Swaps in a minibinder against hydroxyacylglutathione hydrolase

The target is hydroxyacylglutathione hydrolase, with the sequence: MISLFPCLNDNYGFLLVEPDSGLCATIDTPDGAEIDAQLQKRGLTLTHILNTHHHYDHVGGNQFLKDKYGATIVGPKADAARIPGIDIALAGGEVFKFGAYDIHIIDTPGHTLGHCAYYVPDEASVFVGDTIFVMGCGRLFEGTPAQMFDSLSKLAALHQDTKIYCAHEYTLSNAAFAVTAEPDNNDLKRAVTSANALRDKGQPTVPTTVGIELKTNPFMRAKTPEILGEIRAAKDKF

The starting binder, which serves as the first baseline, is: GERERFRRVDAAMRKAMANPVEVLEEVIRRLDARGHTALAEEQRRMLSPRDRERNAREGLYGGDPEVERALLEIAAE

In silico complex, binder last:
């Protein structure tokens, strides 16, 4: 069972519950107090924190939630030194047992060098942090276009119906750029119309799917690392 | 220690989020003055014409030790 809720200015908090064991994880900790409030509202006890990378809006609640709940902090091995309170460091290809669920670690360098995604096939879902957004991708703070291209290729290889839970509500700003990158893409135009309708009602545009992003996301659709780099550079100046 | 430093940076970060563009501009000025020119230029790219406030928040959240140092100084003033 997956729940999402707004945190900070434009982050999402996520709760993942495995119902047989009652294990409860948050994917990243953008706002420890809000996550705590959402746990209490649902009558849940937090058992795990799964961090995607070290940026403050992803780990800021780690210490507070670990102090309150005794939660086990899981994170990517490549970023372990920068994740506060980390207990378990995992590399891409490893599987983390979460009650009856298998959680697959996927290394997704690009936004940061140590970034990872958490693939939960039992929920047909992947938590991608700041690797990819609806109609966009993360800025390359530490990685290269080649690294991000490879990382997006790993996500594109998942089943097309796999839900993508990305960490920010950036869709309308991403859409504004995306239409300049692919002005003749009708799937993108329809996705922009749908996103505007959701945001007019104050509703989230997350989750999306692998299949949708393959038709609409100019970064997922980039055919080479060089093209991805050009699109990313153009968006950085947009 | 590490926990106390994290708490101070978190508090400075929350204060910065009230005016993230202005704070990032001041961070950039301090980075340049200290000779962190490559880092300053990277942070300057966050101030592109569109979505400046959201982009500035991303630049500040990045966790670079010299950005954190500047944030702590600004918060103390």

All the structures and effects on binding described here are computed predictions, not laboratory measurements.

1. Q: What does N55->Y do in the binder's fourth helix?

A: It is predicted to be severely damaging. In the baseline, N55 hydrogen-bonds to the target's R139, whereas the mutant cannot be placed reliably on the target at all. An aromatic ring may be too bulky for a site that suits a small polar amide. The baseline keeps N55.

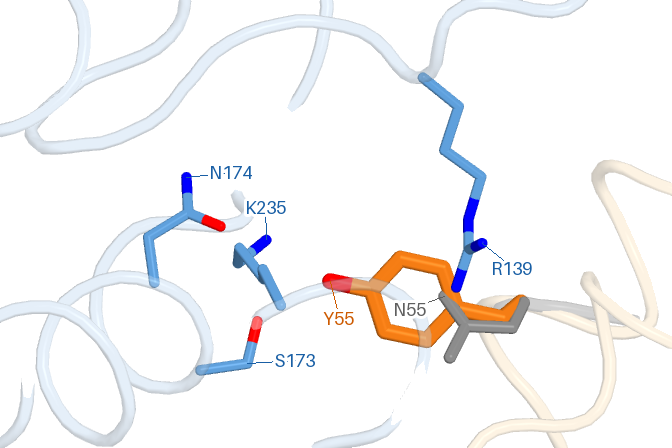
N55->Y overlaid on the baseline's pose near target R139, S173, N174 and K235, with the old side chain gray, the new one orange and target residues blue. These views use one predicted model apiece and draw its polar contacts as dashes; the text goes by what most predictions agree on, which may be fewer bonds.

2. Q: How does N55->Q fare at the same position?

A: This swap is predicted to be tolerated, with no real gain. The longer amide loses the hydrogen bond and only grazes target R139, while binder R45 picks up a backbone hydrogen bond to that arginine. Some packing shifts elsewhere too. The bond from position 55 seems dispensable when a similar polar group remains, and the baseline is unchanged.

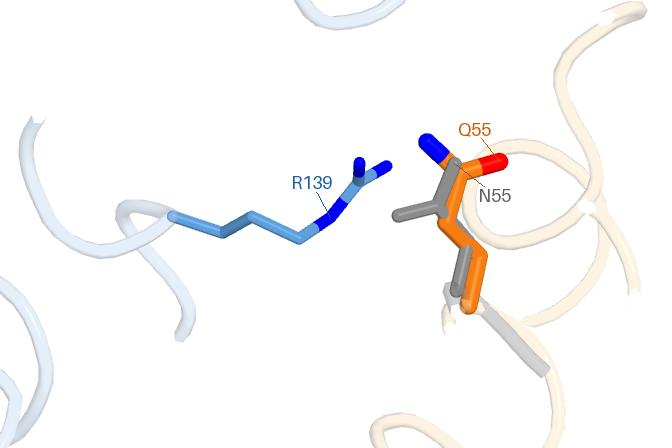
N55->Q beside target R139.

3. Q: What happens with R57->K, also in the binder's fourth helix?

A: The mutant comes out about level in the prediction. R57 rests against target N9 and forms a salt bridge with target D10; lysine brushes N9 and makes no such bridge. Elsewhere, the binder's own D10 gains a hydrogen bond to target Y56, while binder V9 and E68 lose their packing on that ring. These changes may offset one another. R57 stays.

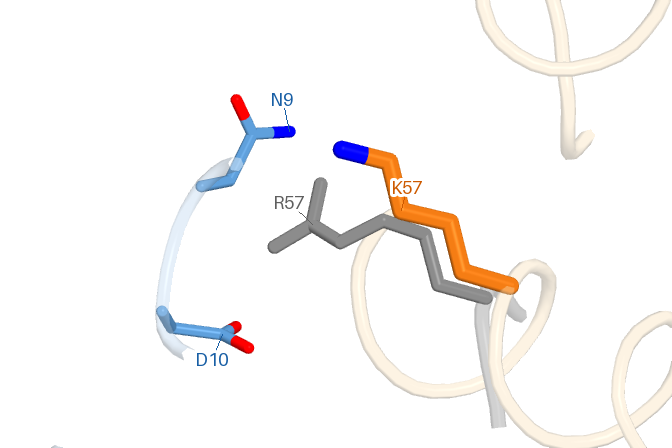
R57->K with target N9 and D10.

4. Q: What is the effect of reversing a charge with E58->R?

A: The mutant comes out far behind in the prediction. Binder E58, in the fourth helix, forms a salt bridge with target R139 and both hydrogen-bonds to and lies against target Y170. With arginine there, no dependable binding arrangement emerges. A long, positive side chain would probably repel R139 and crowd the site, and the swap is dropped.

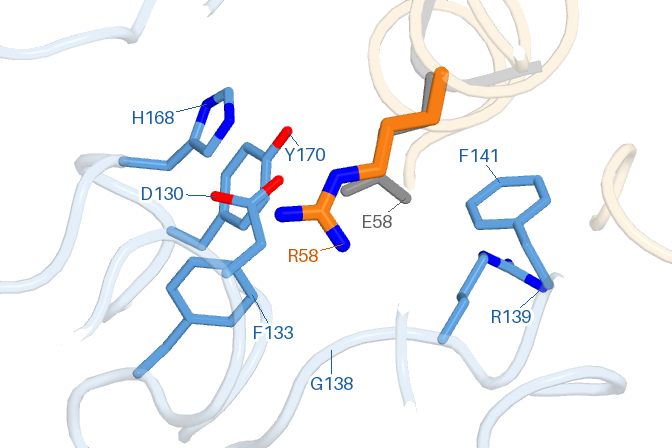
E58->R overlaid on the baseline's pose among target residues including R139, F141, H168 and Y170.

5. Q: How does the binder respond to E58->D?

A: The prediction is essentially unchanged. The shorter acid still hydrogen-bonds to target Y170, but it gives up the packing on that ring and the salt bridge to target R139. It also sits near the like charge of target D57. The salt bridge therefore appears not to be essential, although aspartate offers no reason to replace E58.

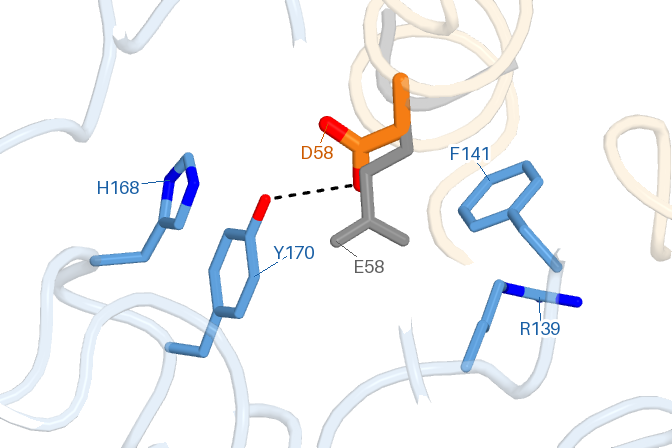
E58->D with target R139, F141, H168 and Y170.

6. Q: What does N55->L do?

A: Heavy damage is predicted, and the complex no longer has a trustworthy placement. Leucine is close to asparagine in size but cannot hydrogen-bond to target R139 through its side chain. Since glutamine also loses that bond and is tolerated, the likelier problem is a branched, nonpolar group in polar surroundings. N55 remains.

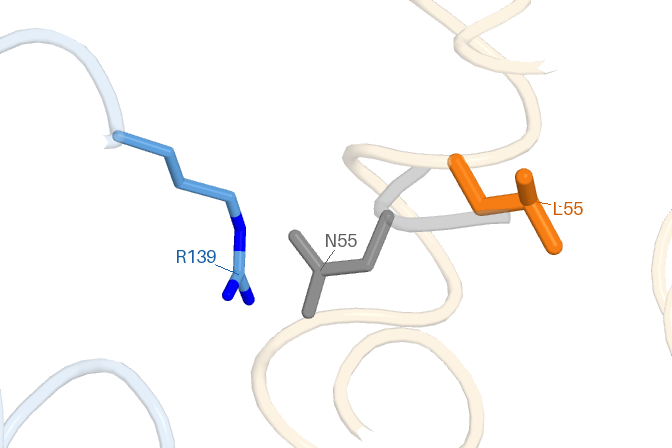
N55->L overlaid on the baseline's pose beside target R139.

7. Q: What follows from G62->S in the binder's fourth helix?

A: This mutant falls far behind in the prediction. G62 makes a backbone hydrogen bond to target H54, and with serine the binder's position becomes uncertain. Glycine allows a close approach and backbone angles that other residues find difficult, so even a small side chain may be too much here. The baseline retains glycine.

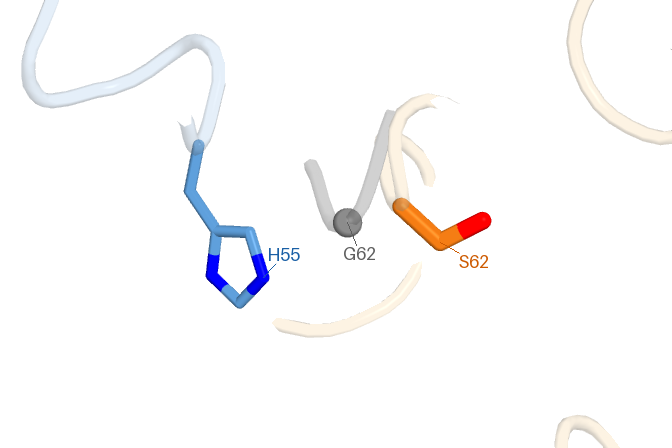
G62->S overlaid on the baseline's pose beside target H55.

8. Q: How does M46->Y fare in the binder's third helix?

A: It is predicted to be very damaging. M46 nestles against target R139 and F141, while the tyrosine mutant yields no convincing complex. An aromatic ring could in principle pair with either residue, but this spot may need methionine's slender, flexible shape. M46 is kept.

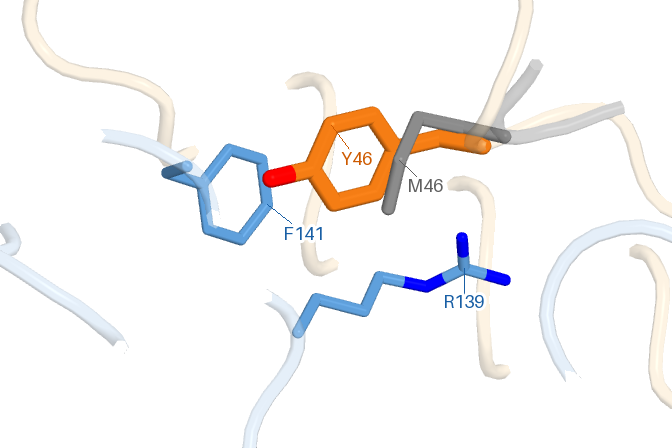
M46->Y overlaid on the baseline's pose with target R139 and F141.

9. Q: What happens with E58->I?

A: The prediction puts it well behind the baseline, with no reliable placement. Isoleucine can offer neither glutamate's salt bridge to target R139 nor its hydrogen bond to target Y170. Its branched, nonpolar shape may also fit poorly among these polar groups. The swap is not carried forward.

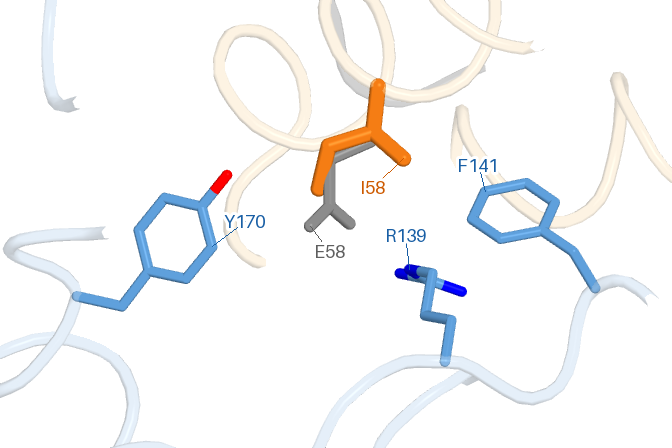
E58->I overlaid on the baseline's pose with target R139, F141 and Y170.

10. Q: What is the effect of R54->Q in the binder's fourth helix?

A: It is predicted to be strongly advantageous. Arginine and glutamine both lie against target Y170, so the contacts do not explain the gain. A shorter, neutral side chain might be easier to accommodate in a binder segment rich in arginines, but that is conjecture. This mutant becomes the baseline, and Q54 is carried forward.

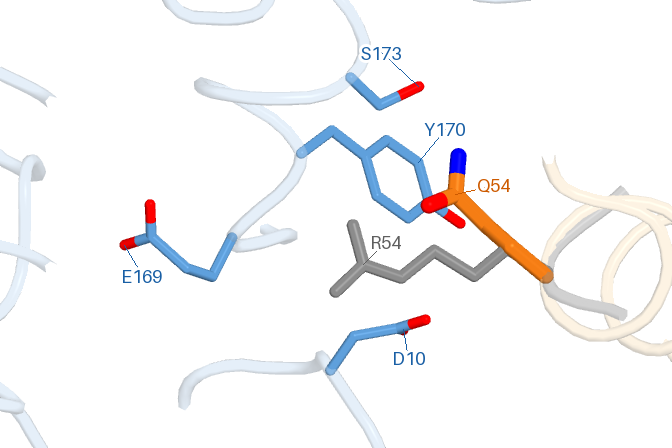
R54->Q with target D10, E169, Y170 and S173.

11. Q: What does D51->E do in the loop before the binder's fourth helix?

A: The mutant comes out far behind the Q54 baseline in the prediction. D51 hydrogen-bonds to target S173, and with glutamate the binder finds no dependable position. The charge is the same, which suggests that the extra length is the difficulty. D51 stays.

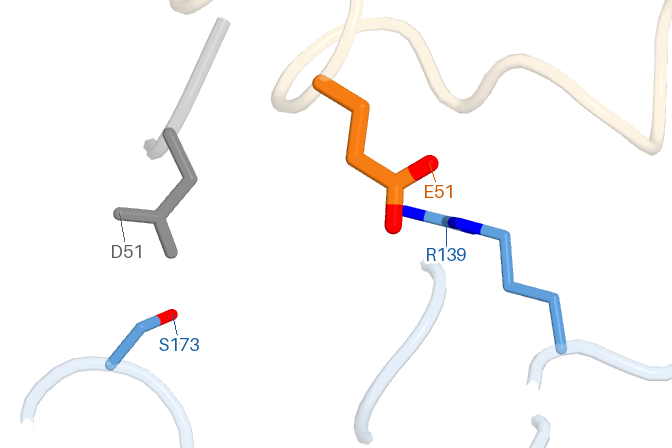
D51->E overlaid on the baseline's pose with target R139 and S173.

12. Q: How does the binder respond to E58->S?

A: The swap is predicted to be tolerated. Serine gives up glutamate's contacts with target R139 and Y170 and only skims target F141, while binder R50 gains a backbone-to-backbone hydrogen bond with target F238. Taken with the aspartate, arginine and isoleucine mutants, this suggests that position 58 accepts acidic or small polar residues without requiring a particular bond. The baseline keeps E58.

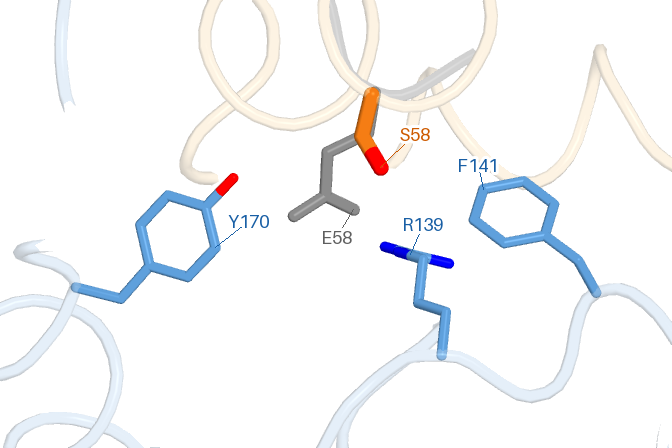
E58->S with target R139, F141 and Y170.

13. Q: What follows from R57->Y?

A: Severe damage is predicted. Tyrosine loses the salt bridge to target D10 and makes only glancing contact with target L8 and N9. Binder Y61 also loses its backbone-to-backbone hydrogen bond with target Y56. Lysine is tolerated without the salt bridge, so the cost more plausibly comes from the rigid ring disturbing the nearby backbone, or from removing the positive charge altogether. R57 remains.

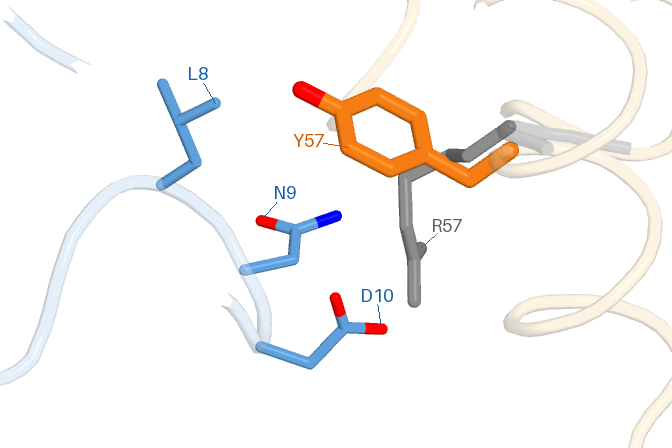
R57->Y with target L8, N9 and D10.

14. Q: How does F6->Y fare in the binder's first helix?

A: It comes out ahead in the prediction. F6 packs against target Y56, V59, G60 and P84, and tyrosine holds on to just Y56 and P84. The added hydroxyl may suit a partly polar edge of this patch, but it forms no steady hydrogen bond, so the contacts leave the gain unexplained. The baseline is now F6->Y + R54->Q.

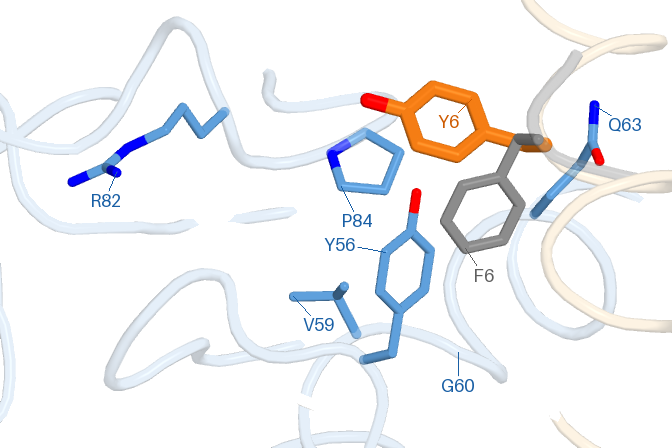
F6->Y with target Y56, V59, G60, Q63, R82 and P84.

15. Q: What does D51->E do with Y6 in place?

A: It is again predicted to be damaging, though less severely. This time glutamate keeps the hydrogen bond to target S173, packs against that serine and adds a salt bridge to target K235. The richer contacts do not account for the setback; perhaps the longer side chain strains the loop. Both baselines favor aspartate, which is retained.

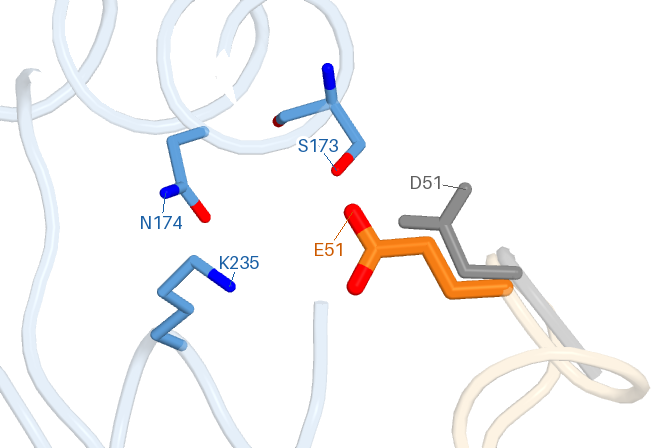
D51->E with target S173, N174 and K235.

16. Q: What is the effect of S48->G in the same binder loop?

A: The prediction shows no real difference. S48 only grazes target D236 and F238, and glycine has no lasting contact. Binder P49 settles against target K237 and F238, and binder M46 gains a backbone hydrogen bond to target R139, but binder G62 loses its bond to target H54. The serine side chain seems to contribute little, and the baseline stands.

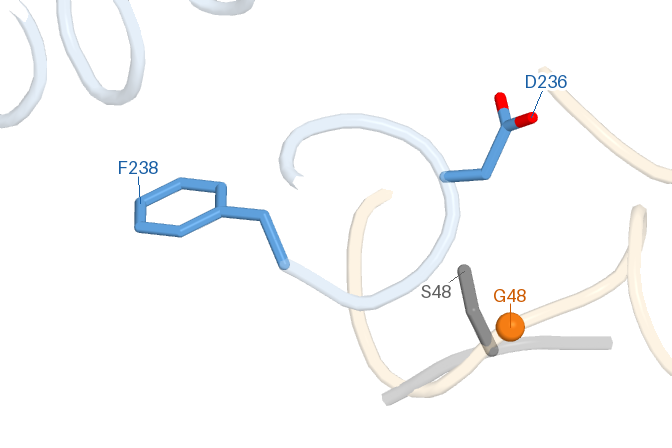
S48->G with target D236 and F238.

17. Q: What happens with P49->I in that loop?

A: The swap is predicted to be tolerated, without an advantage. Proline lightly touches target K237 and F238, whereas isoleucine packs against both and against target D236. Binder Y6 also gains hydrogen bonds to the backbone of target V59 and G60. The added contact may be offset by losing proline's rigidity. P49 stays.

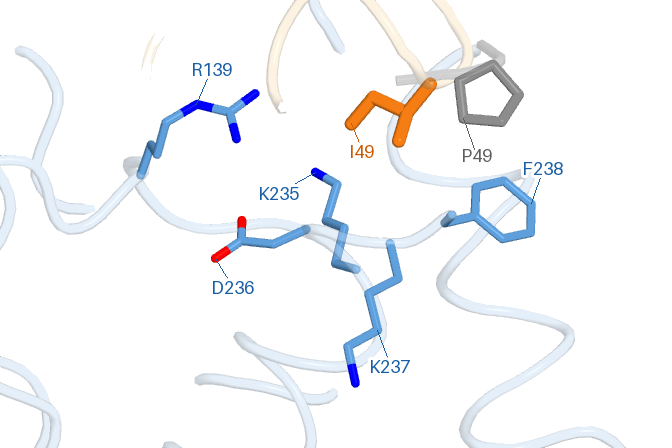
P49->I with target R139, K235, D236, K237 and F238.

18. Q: How does the binder respond to N55->A?

A: This mutant comes out behind in the prediction. Alanine loses the hydrogen bond and scarcely reaches target R139. Binder P49 and R50 gain contacts with target K237 and F238, respectively, while binder R3 loses its packing on target Q63. Across the swaps at 55, a polar amide seems preferred, with a small nonpolar group costing less than a large one. N55 is kept.

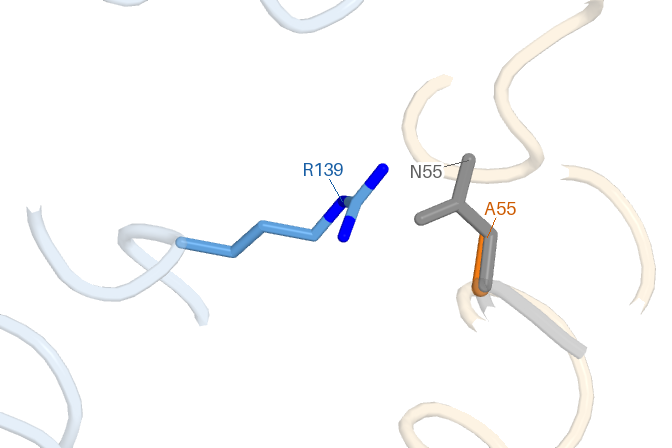
N55->A beside target R139.

The best design is F6->Y + R54->Q, which comes out far ahead of the start in the prediction and has a confidently modelled interface. Its sequence is: GERERYRRVDAAMRKAMANPVEVLEEVIRRLDARGHTALAEEQRRMLSPRDREQNAREGLYGGDPEVERALLEIAAE

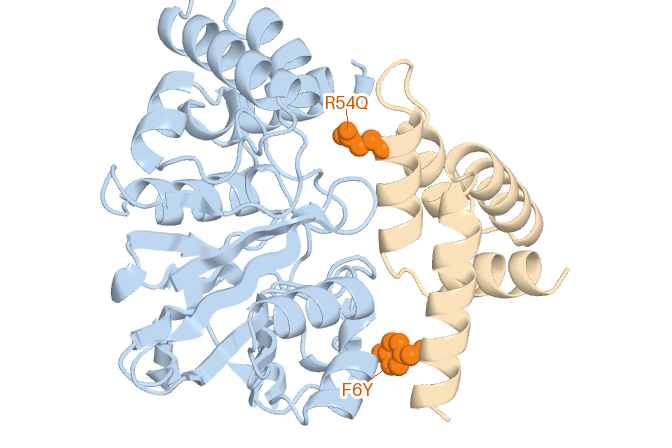
The whole final complex, with the target pale blue, the binder pale orange and the side chains that differ from the start as orange spheres.

What does this target want from a binder? Around target Y56, the predictions favor tyrosine over phenylalanine at binder position 6. Binder V9, M13, Y61 and E68 also surround that ring, and binder R3 pairs with target D67, though none of these is tested by a swap. Around target R139, F141 and Y170, they favor a flexible methionine at binder position 46, glutamine over arginine at 54, an amide at 55 and an acidic or small polar residue at 58. They also favor the short acid D51 facing target S173, arginine or lysine at 57 near target N9 and D10, and glycine at 62 against target H54 and H55.

Binder positions 48 and 49 appear more forgiving. The predictions disfavor tyrosine at 46, 55 or 57, nonpolar residues at 55 or 58, arginine at 58, a longer acid at 51 and even a side chain as small as serine at 62.